# Side chains at the interface of a minibinder and an FrmR-family regulator

The target is a DNA-binding transcriptional regulator of the FrmR family, from Bacillaceae.

Target sequence: MKYDDNIKNRMKRIQGQISGVLKMMEEEKDCKDVVTQLSAVKSALDRTSALVVSKNLEACIRQADSDENAEKLINEAVNLLVKSR

Starting binder sequence: GLRYSSADIKKTIDGFNLLAKLEDEDEEDDEDIAEAIADLFAIALMRMVDDDDEEMIRKLEKKEKEAEKLQKKLEKKYGKDGKKAVKLVLAAQ

A model of the two together, with the target as the first chain:
Amino acid sequence: MKYDDNIKNRMKRIQGQISGVLKMMEEEKDCKDVVTQLSAVKSALDRTSALVVSKNLEACIRQADSDENAEKLINEAVNLLVKSR
Amino acid sequence: GLRYSSADIKKTIDGFNLLAKLEDEDEEDDEDIAEAIADLFAIALMRMVDDDDEEMIRKLEKKEKEAEKLQKKLEKKYGKDGKKAVKLVLAAQ
């Protein structure tokens, strides 16, 4: 799958968020503050996963040659989204 | 089961992409909004498939109980554009 700059830039932002959490741990920040930031990272990852699934599904549905093949693609997308959450 | 067409699937994808764009333009990292957008997309796709898996059925039932709250949250946050986007996401109904 071709990944556009929007998705890659979201991943770069998440990379920065993870680095920020590590810095908070090194600075011995309060547990509540660290866990709050980890929750933000998790939500950002979930949304990025949904964008990847959405882009893949759009491309595959355009090329699907039957309703049965389209259903299989949607089922796979649902499984990916459930696992990422 | 659920009915769908290529046009319905495209509307769901377009609605999700519009919500994602609205969140991007907001520039706030609102964890609740990001999760609501992803959850609504998952609910919409799950409604399109007929699945006998007990774990998937249980997850759908749990998500369905929250679906109206998710819709209202997104519509409140983004107003008219949010209503348009939510309508597109759930177009296969």

Every structure and every effect on binding described here is computed, not measured.

## The N-terminal loop and helices 1 and 2

What does Y4F, in the binder's N-terminal loop, do to affinity for the target? It leaves predicted affinity about unchanged. Tyr4 has no consistent contact, whereas Phe4, lacking the hydroxyl, rests against target Ile74. Binder Leu2 also meets target Glu71, but these additions seem to count for little. The starting design remains the incumbent, the best design so far.

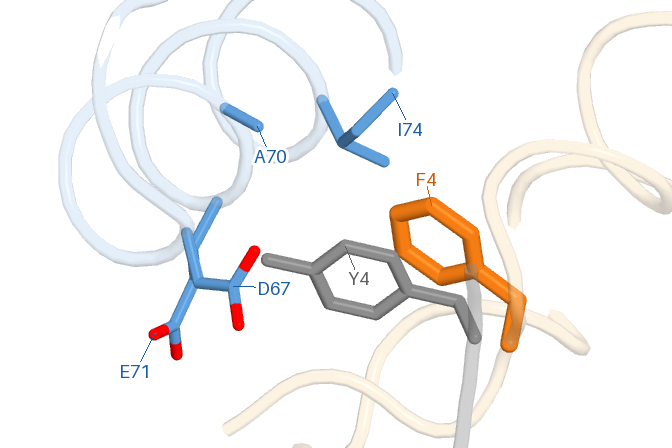
Y4F near target Asp67, Ala70, Glu71 and Ile74, with the old side chain in gray, the new one in orange and target residues in blue. In every panel, a dashed line is a polar contact in that particular model; the discussion ignores those that don't recur across predictions.

Suppose someone swaps in D39L on helix 2. Would that be an upgrade for binding? No, it is a predicted downgrade. Asp39 forms a salt bridge with target Arg85, which leucine cannot do. The variant cannot be placed reliably on the target, so the cause is uncertain.

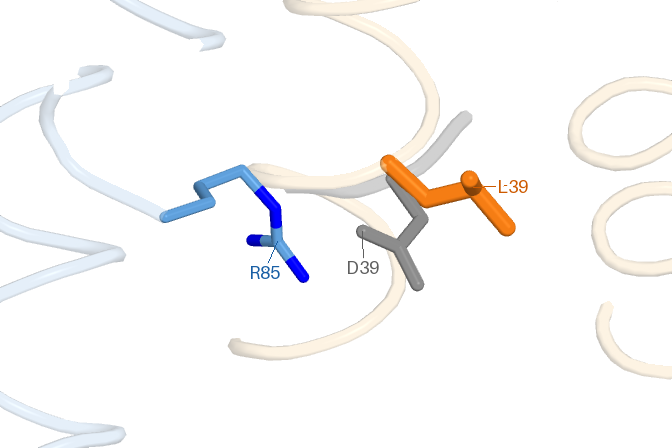
D39L and target Arg85, with the variant overlaid on the earlier design's pose.

How does L45G, also on helix 2, affect affinity? Predicted affinity decreases. Leu45 lies against target Leu57, while the variant has no trustworthy docked position. Glycine removes the nonpolar side chain and tends to loosen helices, and either effect could be responsible.

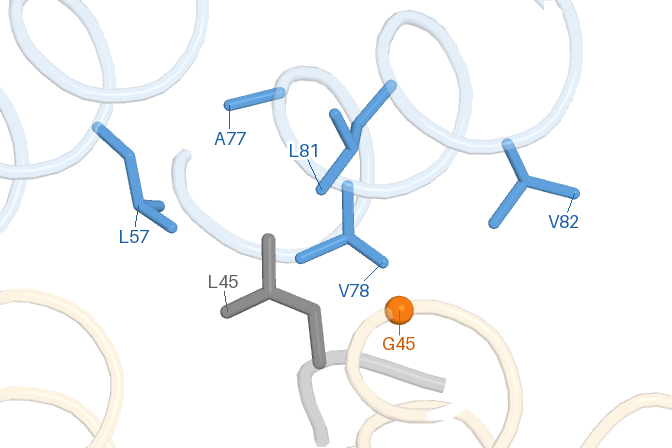
L45G with target Leu57, Ala77, Val78, Leu81 and Val82.

Is E23S, on helix 1, likely to harm binding? No, it is predicted to be neutral. Glu23 leans on target Arg47 and forms a salt bridge with it. Ser23 offers that arginine a hydrogen bond instead, and binder Lys63 no longer sits near the like charge of target Arg85. In this design the trade appears even, and Glu23 stays.

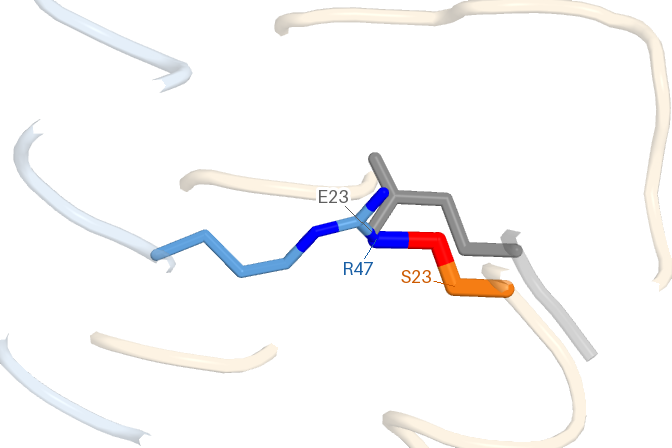
E23S beside target Arg47.

What does A38V, on helix 2, do to affinity? It raises predicted affinity. Ala38 only grazes target Arg85, while Val38 nestles against both Arg85 and Ala50 of the target. The extra methyl groups probably fill space that alanine leaves open. This variant becomes the incumbent.

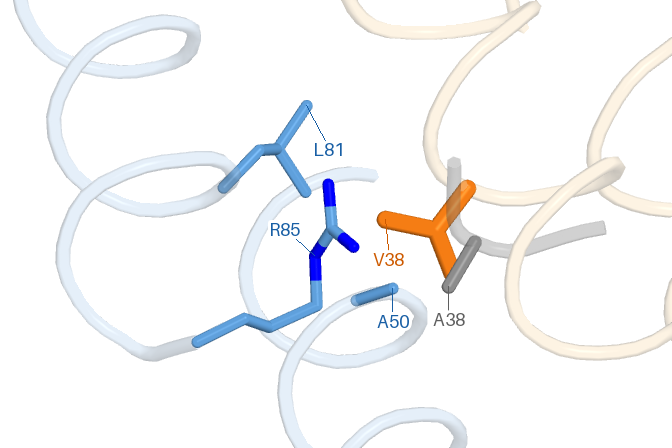
A38V with target Ala50, Leu81 and Arg85.

Would swapping in S6K, early in helix 1, be an upgrade? No, the prediction is more of a wash. Ser6 has no regular partner. Lys6 reaches the target, hydrogen bonding to the backbone of Ile61 and Ala64 and lying along Ile61, while binder Ala20 meets target Leu51. Holding a flexible lysine in place may cost as much as it earns, and Ser6 stays.

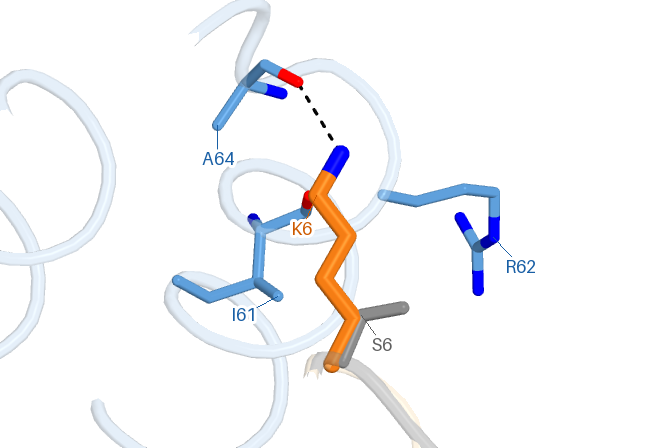
S6K near target Ile61, Arg62 and Ala64.

What effect does D39Y, on helix 2, have on affinity? None is discernible in the prediction, so Asp39 stays. Tyr39 gives up the salt bridge to target Arg85 but lies against that residue and target Val82. Binder Asp29 gains a salt bridge to target Arg47, while binder Val38 loses target Ala50. The Arg85 bridge therefore looks replaceable: tyrosine may compensate in a way that leucine does not.

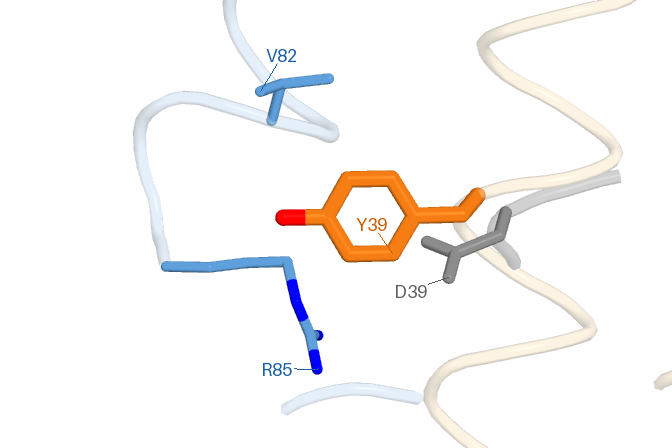
D39Y beside target Val82 and Arg85.

## Helix 1 and the surface around target Arg47

Is F16M, in the middle of helix 1, likely to harm binding? No, it is predicted to be highly beneficial, and it joins A38V in the incumbent. Phe16 presses on target Ala50, Leu51 and Ser54, whereas Met16 only brushes target Arg47 and Ser54.

The new contacts appear elsewhere. Binder Asn17 moves its hydrogen bond from target Ser54 to Lys55, binder Glu23 adds a salt bridge to target Arg10, and binder Asp24 hydrogen bonds to target Asn6. Binder Asp14 also escapes the like charge of target Glu58, though binder Val38 loses target Ala50. Plausibly, replacing a rigid ring with a flexible chain lets the helix settle where its polar groups pair better.

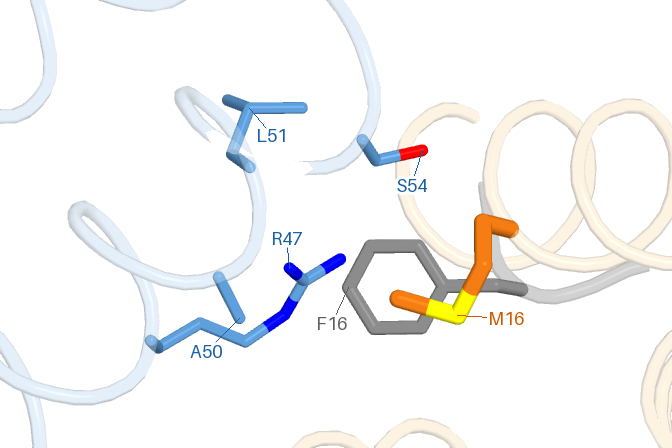
F16M with target Arg47, Ala50, Leu51 and Ser54.

What does E23N, on helix 1, do to affinity? It lowers predicted affinity sharply. Glu23 now forms salt bridges with target Arg10 and Arg47, while neutral Asn23 only touches and hydrogen bonds to Arg47. Other binder links vanish too: Asn17 to target Lys55, Asp24 to target Asn6, and Asp29 to target Arg13. Serine was tolerated here before F16M, so the charge may matter more now that it also engages Arg10.

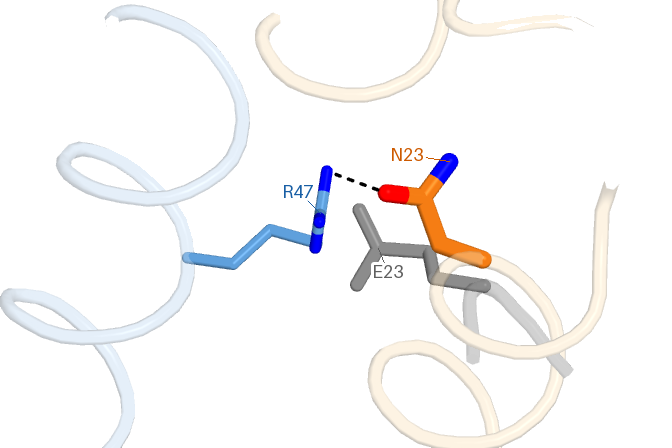
E23N and target Arg47, with the old binder overlaid on the new pose.

Suppose someone swaps in A20F on helix 1. Is that an upgrade? No, it is a large predicted downgrade. Ala20 lightly skims target Arg10, Arg47 and Leu51, while Phe20 sits firmly on target Ala50 and Leu51. Binder Asp29 switches its salt bridge from target Arg13 to Arg47, and binder Glu31 and Glu35 lose their hydrogen bonds to target Ser43. Despite a new bridge from binder Asp53 to target Lys83, the ring seems to push the binder into a poorer fit.

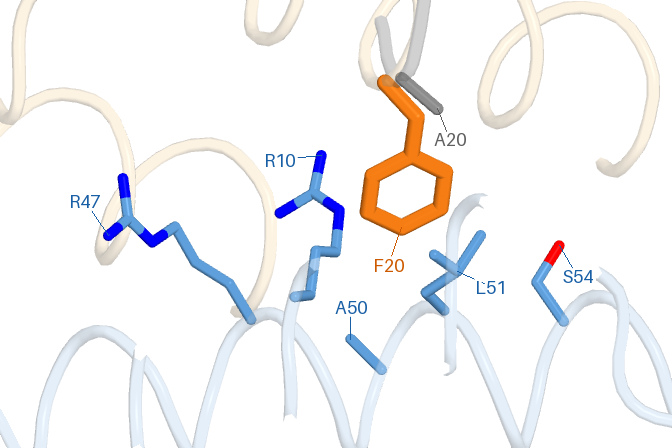
A20F among target Arg10, Arg47, Ala50, Leu51 and Ser54.

How does E23Y, on helix 1, affect affinity? Predicted affinity decreases steeply. Tyr23 still lies against target Arg47, but the salt bridges to it and to target Arg10 are gone. Binder Asn17, Asp24 and Asp29 lose the same links as with asparagine. Binder Met16 and Ala20 gain contact with target Ala50 and Leu51, respectively, yet nonpolar contact apparently cannot replace the polar network.

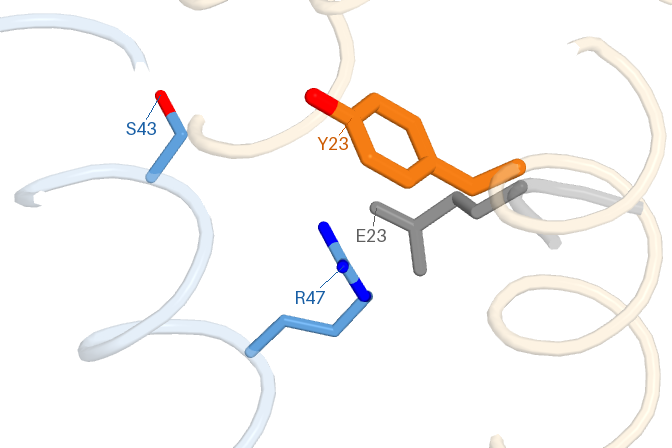
E23Y with target Ser43 and Arg47, the old binder overlaid on the new pose.

Is A20R, on helix 1, likely to harm binding? Yes, the predicted harm is severe. In place of alanine's light touch, Arg20 hydrogen bonds to target Ser54, lies along target Lys55 and forms a salt bridge with target Glu58. However, binder Asn17 loses target Lys55 and binder Glu31 loses target Ser39. Both an aromatic and a charged replacement fare badly despite making contacts of their own, which suggests that position 20 has little room.

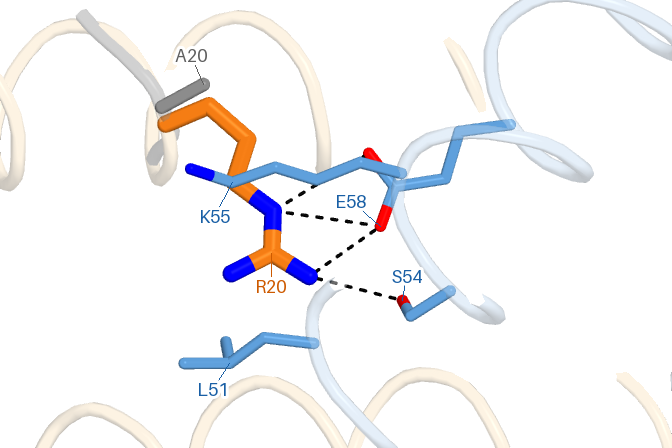
A20R with target Leu51, Ser54, Lys55 and Glu58, the old binder overlaid on the new pose.

What does E23K, on helix 1, do to affinity? It lowers predicted affinity greatly. Lys23 still touches target Arg47, but it puts a positive charge beside that arginine and forfeits the salt bridges. Binder Asn17, Asp24 and Asp29 again lose their links. Since uncharged asparagine and tyrosine also fare very poorly, the missing carboxylate is a likelier common cause than repulsion.

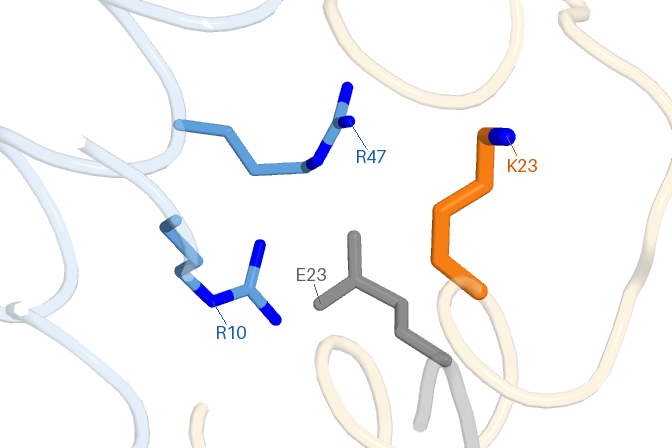
E23K beside target Arg10 and Arg47.

## Helices 3 and 2

Would swapping in M56P, on helix 3, be an upgrade? No, a downgrade is predicted. Met56 rests on target Val82 and Lys83, whereas Pro56 makes no lasting contact. Binder Met46 also loses target Val82, and binder Lys10 ends up near the like charge of target Arg62. Proline is short and lacks the backbone hydrogen that helices use for bonding, so lost contact and distortion may both contribute.

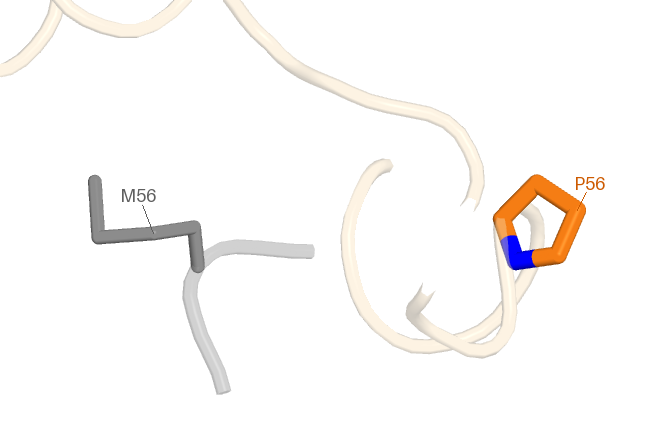
M56P, with no target residue close enough to be drawn.

What effect does A34D, on helix 2, have on affinity? Predicted affinity increases, and the swap joins A38V/F16M in the incumbent. Ala34 touches target Arg47, and Asp34 extends that contact to target Ser43. A negative charge near the arginine and a polar group near the serine plausibly suit this spot, although no salt bridge or hydrogen bond is modelled.

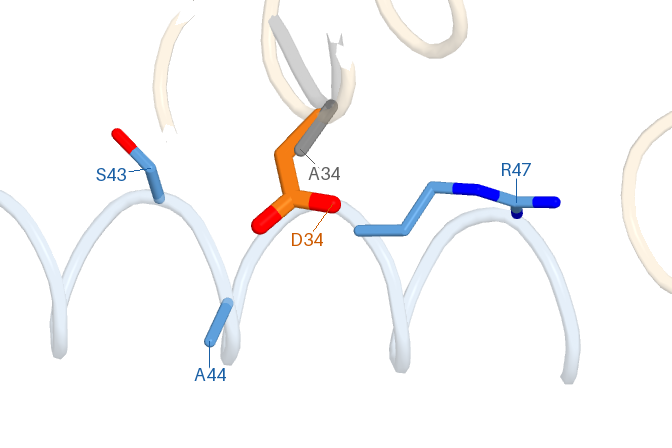
A34D with target Ser43, Ala44 and Arg47.

Is E31S, early in helix 2, likely to harm binding? No, it is expected to be neutral. Glu31 hydrogen bonds to target Ser39 and lies across target Ser39, Ala40 and Ser43. Ser31 keeps only Ala40, and binder Val49 loses target Ile74. The glutamate's contacts seem dispensable, but with nothing gained, Glu31 stays.

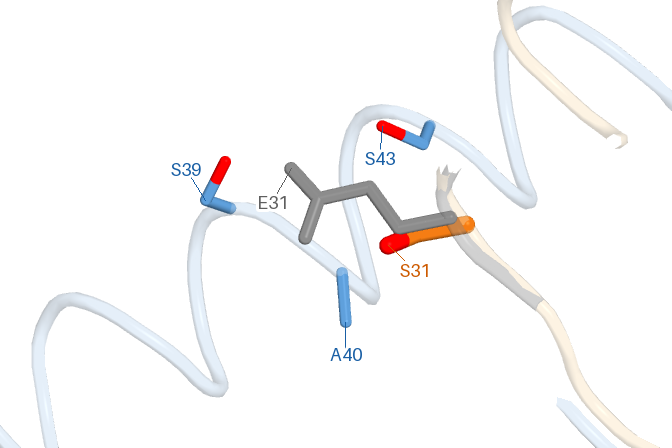
E31S beside target Ser39, Ala40 and Ser43.

What does D34I, on helix 2, do to affinity? It lowers predicted affinity. Ile34 touches target Ser43 and Arg47 just as Asp34 does, though binder Glu31 loses target Ala40. With the same partners in both cases, aspartate's advantage over isoleucine and alanine probably comes from its charge or polarity, not simply from filling space.

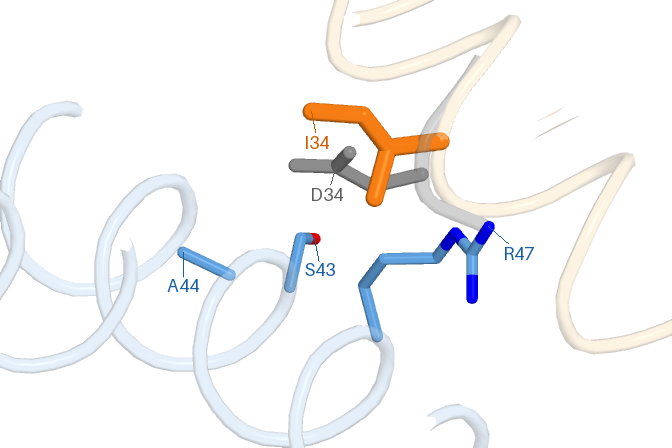
D34I with target Ser43, Ala44 and Arg47.

Suppose someone swaps S6K into helix 1 of the present incumbent. Is that an upgrade? No, it is again a predicted wash. Where Ser6 has no stable contact, Lys6 once more lies along target Ile61 and hydrogen bonds to the backbone of target Ile61 and Ala64. These bonds seem to add little in either setting, and Ser6 stays.

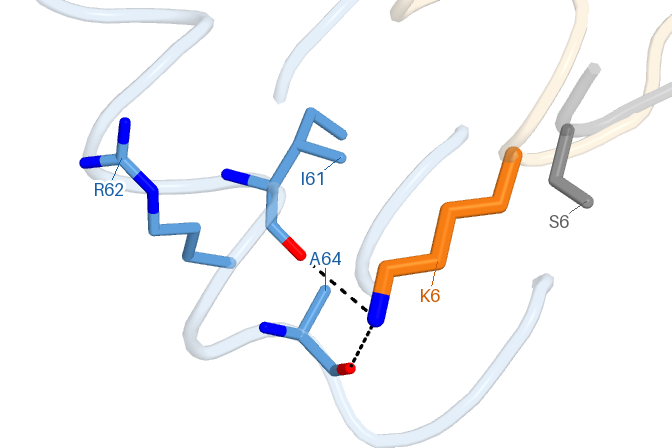
S6K with target Ile61, Arg62 and Ala64.

How does E35N, on helix 2, affect affinity? There is no discernible predicted effect. Glu35 rests against target Ser43 and hydrogen bonds to it, and the shorter Asn35 keeps the hydrogen bond. A neutral polar group appears sufficient, and the incumbent is unchanged.

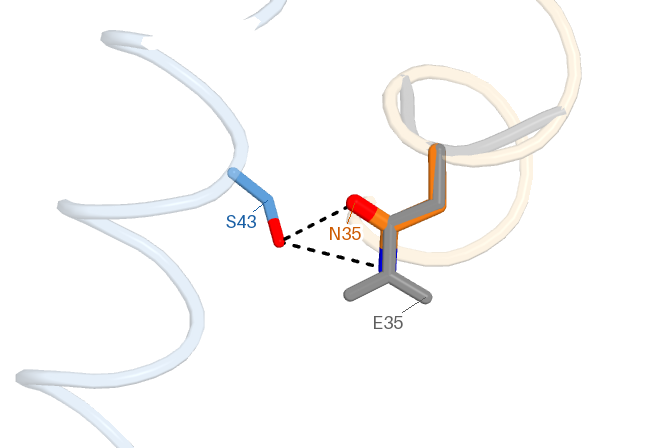
E35N beside target Ser43.

## The whole interface

The best design overall carries F16M/A34D/A38V. It is predicted to bind far better than the starting design, with a confidently modelled interface.

Final binder sequence: GLRYSSADIKKTIDGMNLLAKLEDEDEEDDEDIDEAIVDLFAIALMRMVDDDDEEMIRKLEKKEKEAEKLQKKLEKKYGKDGKKAVKLVLAAQ

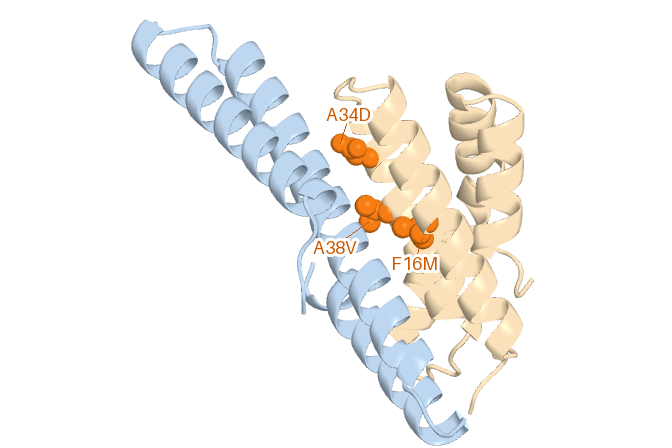
The final complex, with the target in pale blue, the binder in pale orange and the side chains that differ from the start as orange spheres.

Against the target's arginine-rich surface, the predictions favor acidic side chains. Once Met16 is present, binder Glu23 bridges target Arg10 and Arg47, and every replacement tried in that setting is very costly. Binder Asp24 and Asp29 extend this network to target Asn6, Arg10 and Arg13. Aspartate also suits binder position 34, beside target Ser43 and Arg47.

Nearby, the predictions favor a careful match of size: flexible methionine over phenylalanine at binder position 16, small alanine at 20, and valine over alanine at 38, where it finally rests on target Asp46 and Arg47.

The target's nonpolar stretch from Leu57 to Val82 is met by binder Ile9, Ile13, Phe41, Leu45, Met46, Met48, Val49 and Met56. Only Leu45 and Met56 were varied, and the predictions favor keeping both. Binder positions 4, 6, 31 and 35 tolerate the swaps tried, while 39 accepts tyrosine but not leucine.

The predictions argue against bulk at binder position 20, losing the charge at 23 when it can reach Arg10, isoleucine at 34, and glycine or proline in place of the helical residues at 45 and 56. Above all, they favor side chains that preserve the surrounding polar contacts, even over those that make more contacts of their own.